A binder for the NIF system FeS cluster assembly NifU C-terminal domain-containing protein, from unclassified Flavobacteriales, faces a chemically mixed site. Its helices present aromatic and aliphatic side chains alongside amides and charges, so a partner must make up for the water it displaces while fitting an uneven surface.

Target sequence: MGIITDSTVINKIEDALAQVRPFLESDGGDIRLIEVTDDYIVKVKLLGACSDCQVSMMTLKAGVEQAIKKVLPEVQKVVDIDKLED

The starting design is a helical minibinder of 71 residues, with no reliable placement on the target.

Starting sequence: SMIMKKVTDAAKEIAKENAKEDIEVVVDKVIAATKDIVDNEGSDEDKDKVPAYILAGLITAAKVYKKLRAS

This is the structural model for those sequences.
């Protein structure tokens, strides 16, 4: 499984996260980009109080996903690394 | 702004109307309602802000939904 390190792709995703981060911070949270797979799965880590609420996690994931897809439509989905089973 | 108020009000109503549904139903309806509000009433500048409006609506709906499910 490969990861994307292209700075153009990473910067577009980081810009999208920066746009939504104020909303996360107002709810006591934060978000970090962990990696992007070469099939365009965006893995993030949700931080702070919002990481504990399943309902808030699903709504934040959907909102973050919409923001990222606006700048990078190739993205398949956004996942929380802490909710992945390996 | 007026769009933000309309989005958050609609999100509250959707969460109330769908409190017994899976959260994905609420999410889908909030996204659709936000896009409809911006398309019908928003300026071109508002249309560039749709992801931010969606996130605000989802946060609002999640809070209402969680409160209603907890009772």
């Amino acid at each position: 499984m490969g990861i994307i390190t292209d700075s153009t792709v990473i910067n577009k995703i980081e810009d999208a996260l920066a746009q939504v981060r104020p909303f996360l911070e107002s709810d006591g949270g934060d978000i970090r980009l962990i990696e992007v797979t070469d099939d365009y799965i965006v893995k993030v880590k949700l931080l702070g109080a919002c990481s504990d609420c399943q309902v808030s996690m699903m709504t934040l994931k959907a909102g973050v996903e919409q923001a990222i897809k606006k700048v990078l439509p190739e993205v398949q989905k956004v996942v929380d690394i802490d909710k992945l089973e390996d | 702004s007026m769009i933000m108020k309309k989005v958050t009000d609609a999100a509250k109503e959707i969460a109330k109307e769908n409190a017994k549904e899976d959260i994905e139903v609420v999410v889908d309806k909030v996204i659709a309602a936000t896009k409809d509000i911006v398309d019908n009433e928003g300026s071109d500048e508002d249309k560039d802000k749709v992801p931010a409006y969606i996130l605000a609506g989802l946060i609002t709906a999640a809070k209402v939904y969680k409160k209603l499910r907890a009772s």

All structures and binding outcomes here are computed predictions, not measurements.

## Round 1: E24H/I59F/K63R/Y65F

With E24H/I59F/K63R/Y65F, predicted binding is essentially unchanged. This variant does adopt a pose. On binder helix 3, F59 lies against target F23, L24 and D27, R63 forms a salt bridge with target D27, and F65 grazes target Q54. Binder H24, on helix 2, finds no lasting partner. These contacts do not explain the lack of a gain, and the start remains the running best.

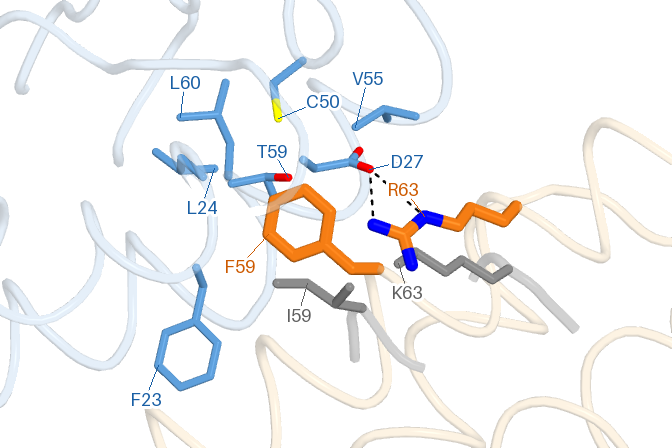
I59F/K63R near target F23, L24 and D27, with old side chains gray, new ones orange and target residues blue. Throughout, dashed lines are the polar contacts of just the one model drawn; a bond that most other predictions lack is treated as absent in the text.

## Round 2: L58F

L58F, on binder helix 3, scores about level with the running best. The side chain stays nonpolar while becoming larger and aromatic, but neither version gives the binder a dependable placement.

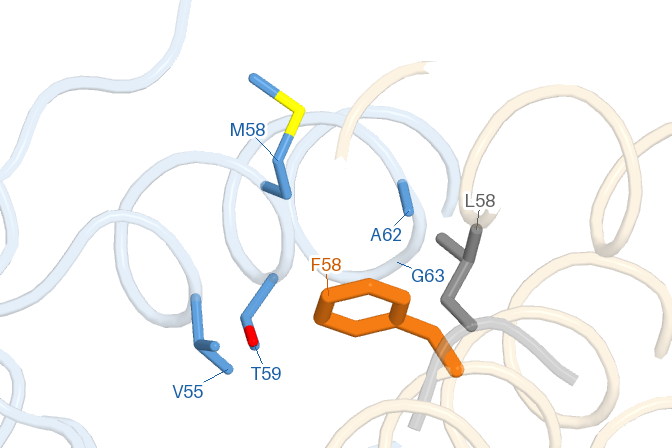
L58F beside target M58, T59 and A62.

## Round 3: M4K/S43D/L55I/A56L

M4K/S43D/L55I/A56L brings neither a predicted gain nor a loss. It adds charges to binder helix 1 and a loop, and reshapes two nonpolar residues on helix 3. The docking stays uncertain, so no contacts can be compared.

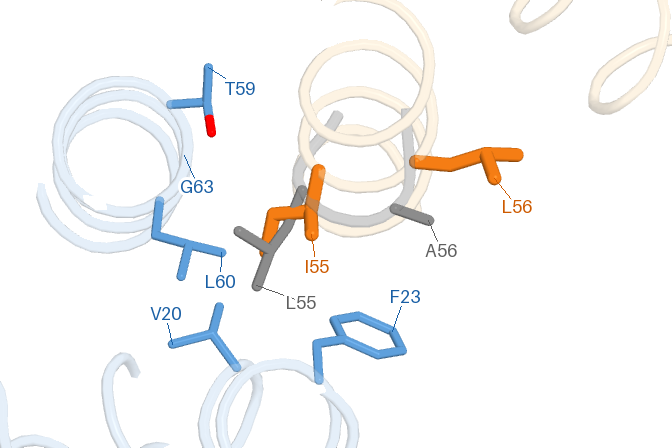
L55I/A56L with target V20, F23 and L60.

## Round 4: L55I

L55I alone leaves predicted binding about the same. Isoleucine keeps leucine's volume but moves the branch next to the backbone, a change that does not settle the binder onto the target.

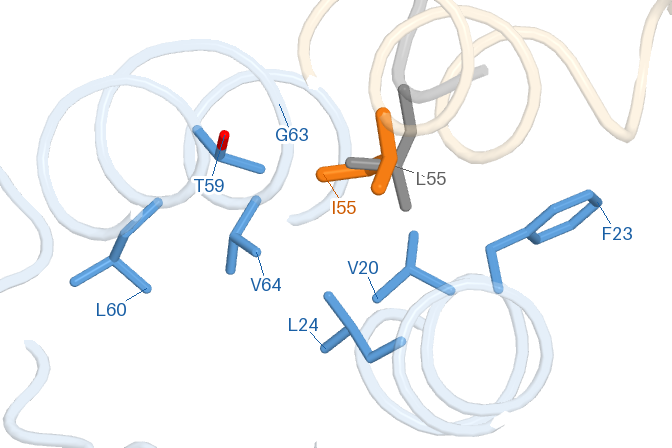
L55I among target V20, F23, L24 and G63.

## Round 5: E24K/K47R/I54L/K63E

The E24K/K47R/I54L/K63E variant scores much like the running best. It combines a charge reversal on each of binder helices 2 and 3 with two conservative swaps, and still has no well-defined position on the target.

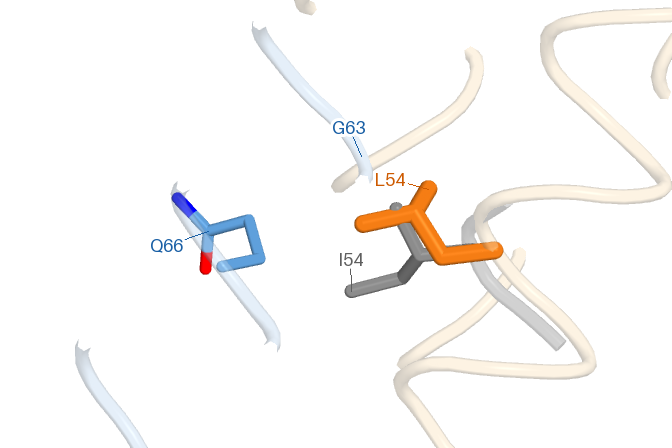
I54L near target G63 and Q66.

## Round 6: L55K/L58P/I59M/A62R

L55K/L58P/I59M/A62R reduces predicted binding. Neither design docks reliably, so any explanation rests on general chemistry. Proline may disrupt binder helix 3, while lysine and arginine put charges on a previously nonpolar stretch. No single edit can be blamed.

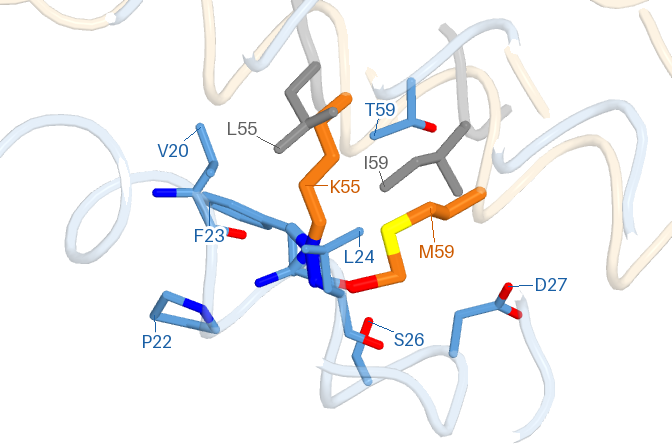
L55K/I59M with target V20, F23, L24 and D27.

## Round 7: E24H/L55K/A56I/K63M

The design carrying E24H/L55K/A56I/K63M is expected to be a weaker binder than the start, which is still the running best. There are no trustworthy contacts to interpret. It shares L55K with round 6, suggesting that charge is unwelcome at binder position 55, although that edit is never isolated.

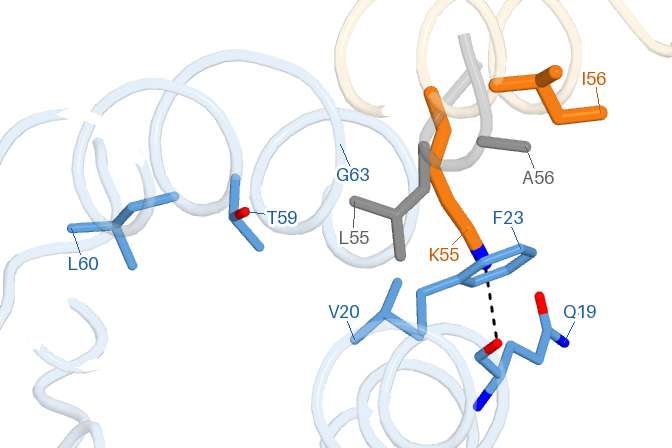
L55K/A56I beside target Q19, V20 and F23.

## Round 8: L55M

L55M produces a large predicted gain and becomes the running best. Where the leucine version has no settled pose, binder M55 now nestles against target V20, F23, L24 and G63. Methionine is similar in size to leucine but unbranched and more flexible. It plausibly threads between the target's nonpolar side chains and into the room left by the glycine, anchoring binder helix 3.

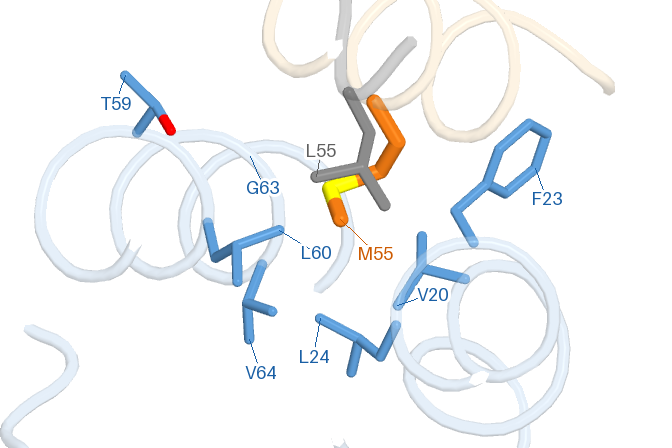
L55M among target V20, F23, L24 and G63.

## Round 9: D48E

Predicted binding is effectively unchanged by D48E, and the edit is not kept. Early in binder helix 3, both aspartate and glutamate make a backbone hydrogen bond to target Q19. The extra methylene preserves the charge and appears to add nothing to that contact.

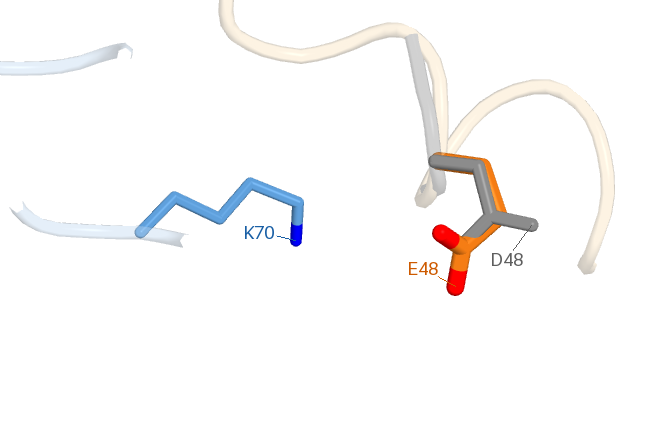
D48E with target K70.

## Round 10: S71N

S71N scores on a par with the running best and is set aside. Neither serine nor asparagine holds a target contact from the binder's C-terminal tail, consistent with a polar swap away from the interface.

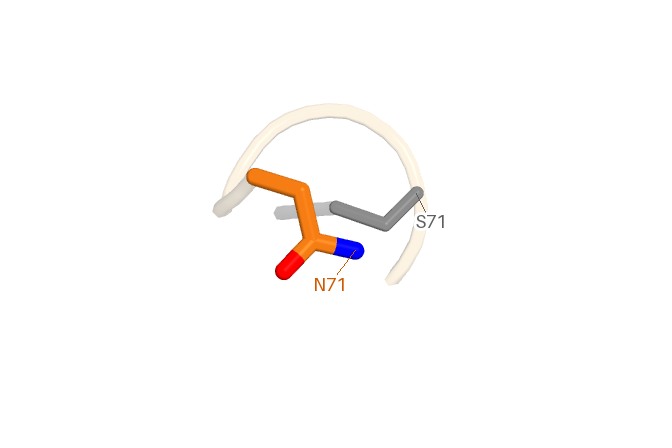
S71N, with no target residue near enough to draw.

## Round 11: M55W

With M55W, the modelled interaction gets far weaker. Methionine's fit against target V20, F23, L24 and G63 gives way to an uncertain placement of the whole binder. Tryptophan's rigid double ring is probably too bulky for this spot, so hydrophobicity alone seems insufficient. Binder M55 stays.

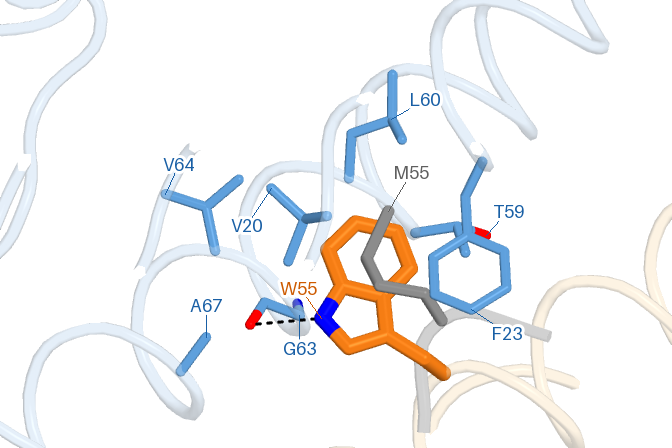
M55W near target V20, F23, L60 and G63.

## Round 12: K49R

K49R makes no appreciable difference to predicted binding and is dropped. Lysine and arginine both merely brush target Q19 from binder helix 3. The positive charge is conserved, and the guanidinium group finds no new partner.

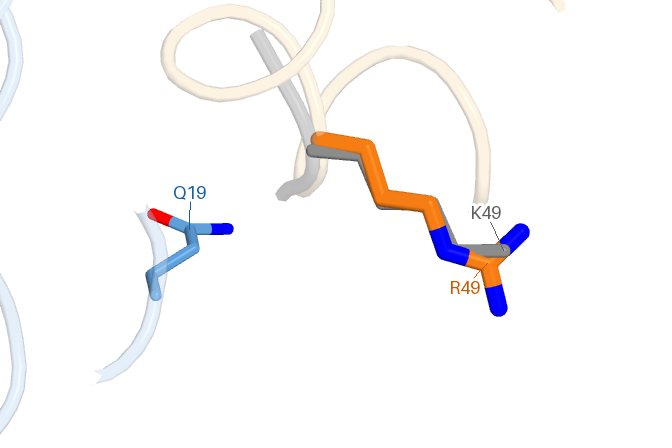
K49R beside target Q19.

## Round 13: L58N

L58N causes a large predicted loss. In the running best, binder L58 rests against target T59 and A62, about one helical turn from the methionine anchor. With asparagine, the binder no longer docks reliably. A shorter, polar amide likely gives up that nonpolar packing and is costly to bury without hydrogen-bond partners.

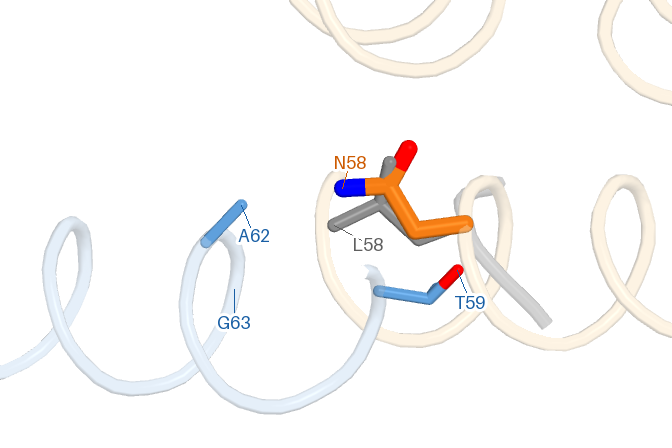
L58N with target T59, A62 and G63.

## Round 14: V27I

V27I improves predicted binding and joins L55M in the running best. From binder helix 2, valine reaches only target T59, whereas isoleucine also meets target M58 and A62. The added carbon keeps the beta-branched shape and seems to fill spare room, widening the nonpolar contact alongside helix 3.

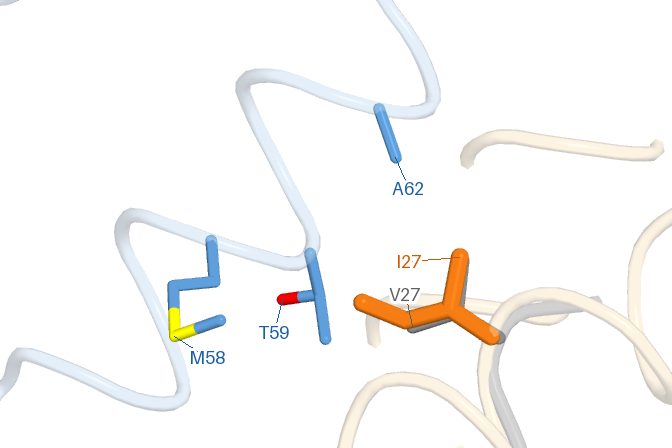
V27I beside target M58, T59 and A62.

## Round 15: I31L/K47R/A56F/Y65I

I31L/K47R/A56F/Y65I scores far below the running best. Beforehand, binder I31 meets target Q66, binder A56 sits against target F23, binder Y65 covers target V55, and binder K47 skims target K70. Afterward, no dependable pose remains. Phenylalanine in place of a small alanine could crowd target F23, but altered packing at binder positions 31 and 65 could matter as much.

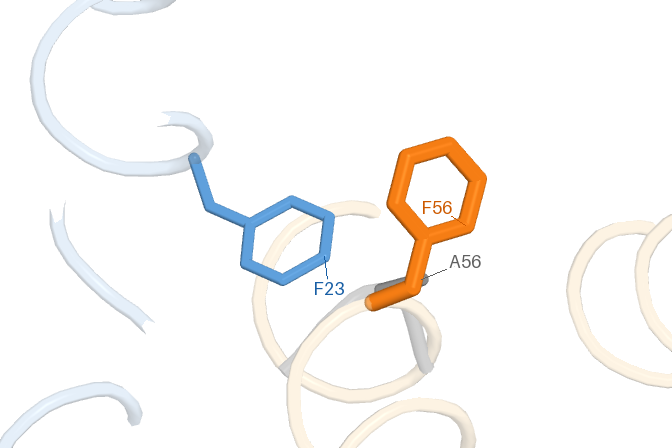
A56F next to target F23.

## Round 16: V50S

After V50S, the modelled interaction is about as strong as before. Valine at this helix 3 position has no persistent target contact, and serine makes only a glancing one with target K70. The position appears to tolerate a polar group, but the running best keeps valine.

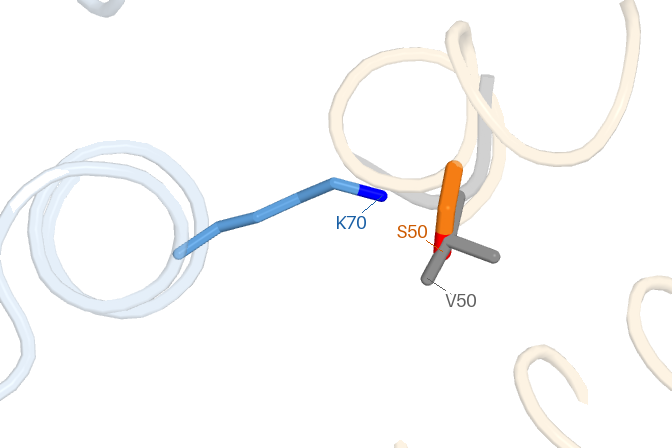
V50S near target K70.

## Round 17: A19V/D48E/V50S/A62G

A19V/D48E/V50S/A62G gives a predicted gain, and all four edits enter the running best. Binder D48, which by this stage only grazes target K70, becomes a glutamate with a backbone hydrogen bond to target Q19. Binder S50 gains a light touch on target K70, while binder loop position 19 has no steady contact either way.

Binder G62 only skims target V55 and T59, where alanine packed against that threonine, and binder L58 also loses its contact with target T59. The contacts do not clearly explain the gain. D48E and V50S are each neutral alone in earlier designs, and the other two are never isolated, so the credit belongs to the combination.

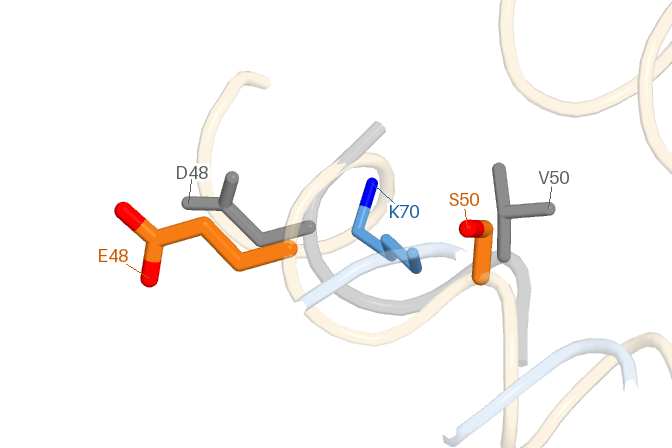
D48E/V50S with target K70.

## Round 18: M55I

M55I is expected to make a weaker binder, so methionine is retained. Both side chains contact target V20, F23 and G63, but isoleucine trades target L60 and V64 for L24. Elsewhere, binder L58 regains target T59 and binder I59 meets target D27, without making up the difference. The shorter, branched side chain probably cannot follow methionine's path toward target L60 and V64.

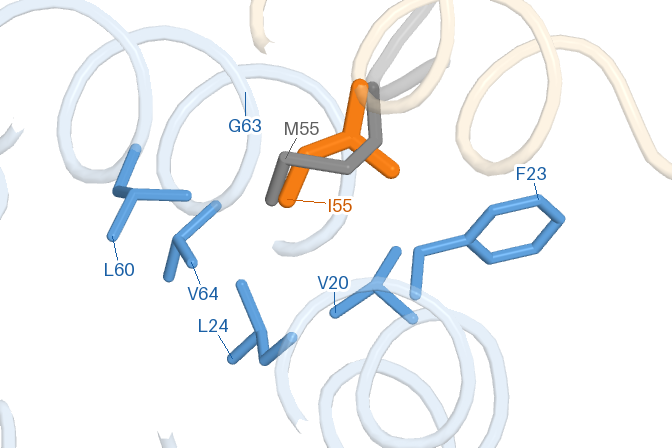
M55I among target V20, F23, L24, L60 and V64.

## The resulting design

The overall best is the round 17 design, which carries A19V/V27I/D48E/V50S/L55M/A62G. Its predicted binding is far stronger than that of the start, and its interface is modelled with confidence.

Final sequence: SMIMKKVTDAAKEIAKENVKEDIEVVIDKVIAATKDIVDNEGSDEDKEKSPAYIMAGLITAGKVYKKLRAS

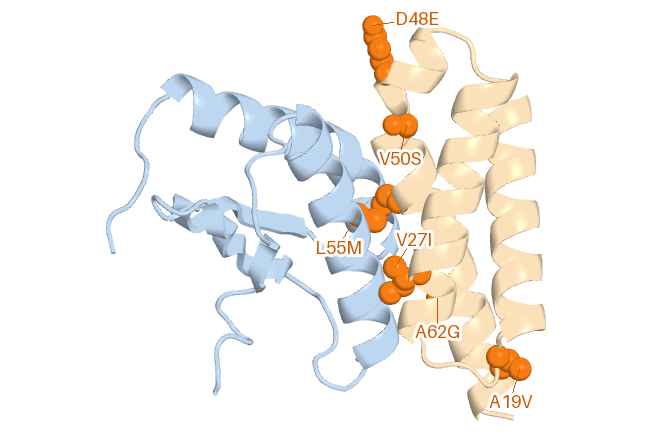
The whole final complex, with the target pale blue, the binder pale orange and side chains that differ from the start as orange spheres.

## What the predictions favor

The predictions favor a flexible, unbranched, nonpolar side chain at binder position 55, where methionine fits among target V20, F23, L60, G63 and V64. Beside it, they favor leucine at binder position 58, against target A62, and isoleucine over valine at binder position 27, across target M58, T59 and A62. Single edits support all three choices.

The surrounding contacts are modelled but not individually tested. Binder M4, A52, A56 and I59 gather around target F23, binder I23 and Y65 cover target V55, and binder I31 and I54 lie against target Q66. Binder P51 meets target Q19, A67 and K70. Polar groups complete the rim: binder K63 forms a salt bridge with target D27, binder K35 and K66 hydrogen-bond to target Q66 and S56 respectively, and binder E48 makes a backbone hydrogen bond to target Q19.

The predictions argue against a bulky ring or branching at binder position 55, and against a polar amide at position 58. Less certainly, since the evidence comes from grouped edits, they disfavor charge or proline in the nonpolar center of helix 3, and a large aromatic at position 56. Single swaps at peripheral binder positions 48, 49, 50 and 71 change little, so the clearest predicted preference is for closely fitted nonpolar side chains at the heart of the interface.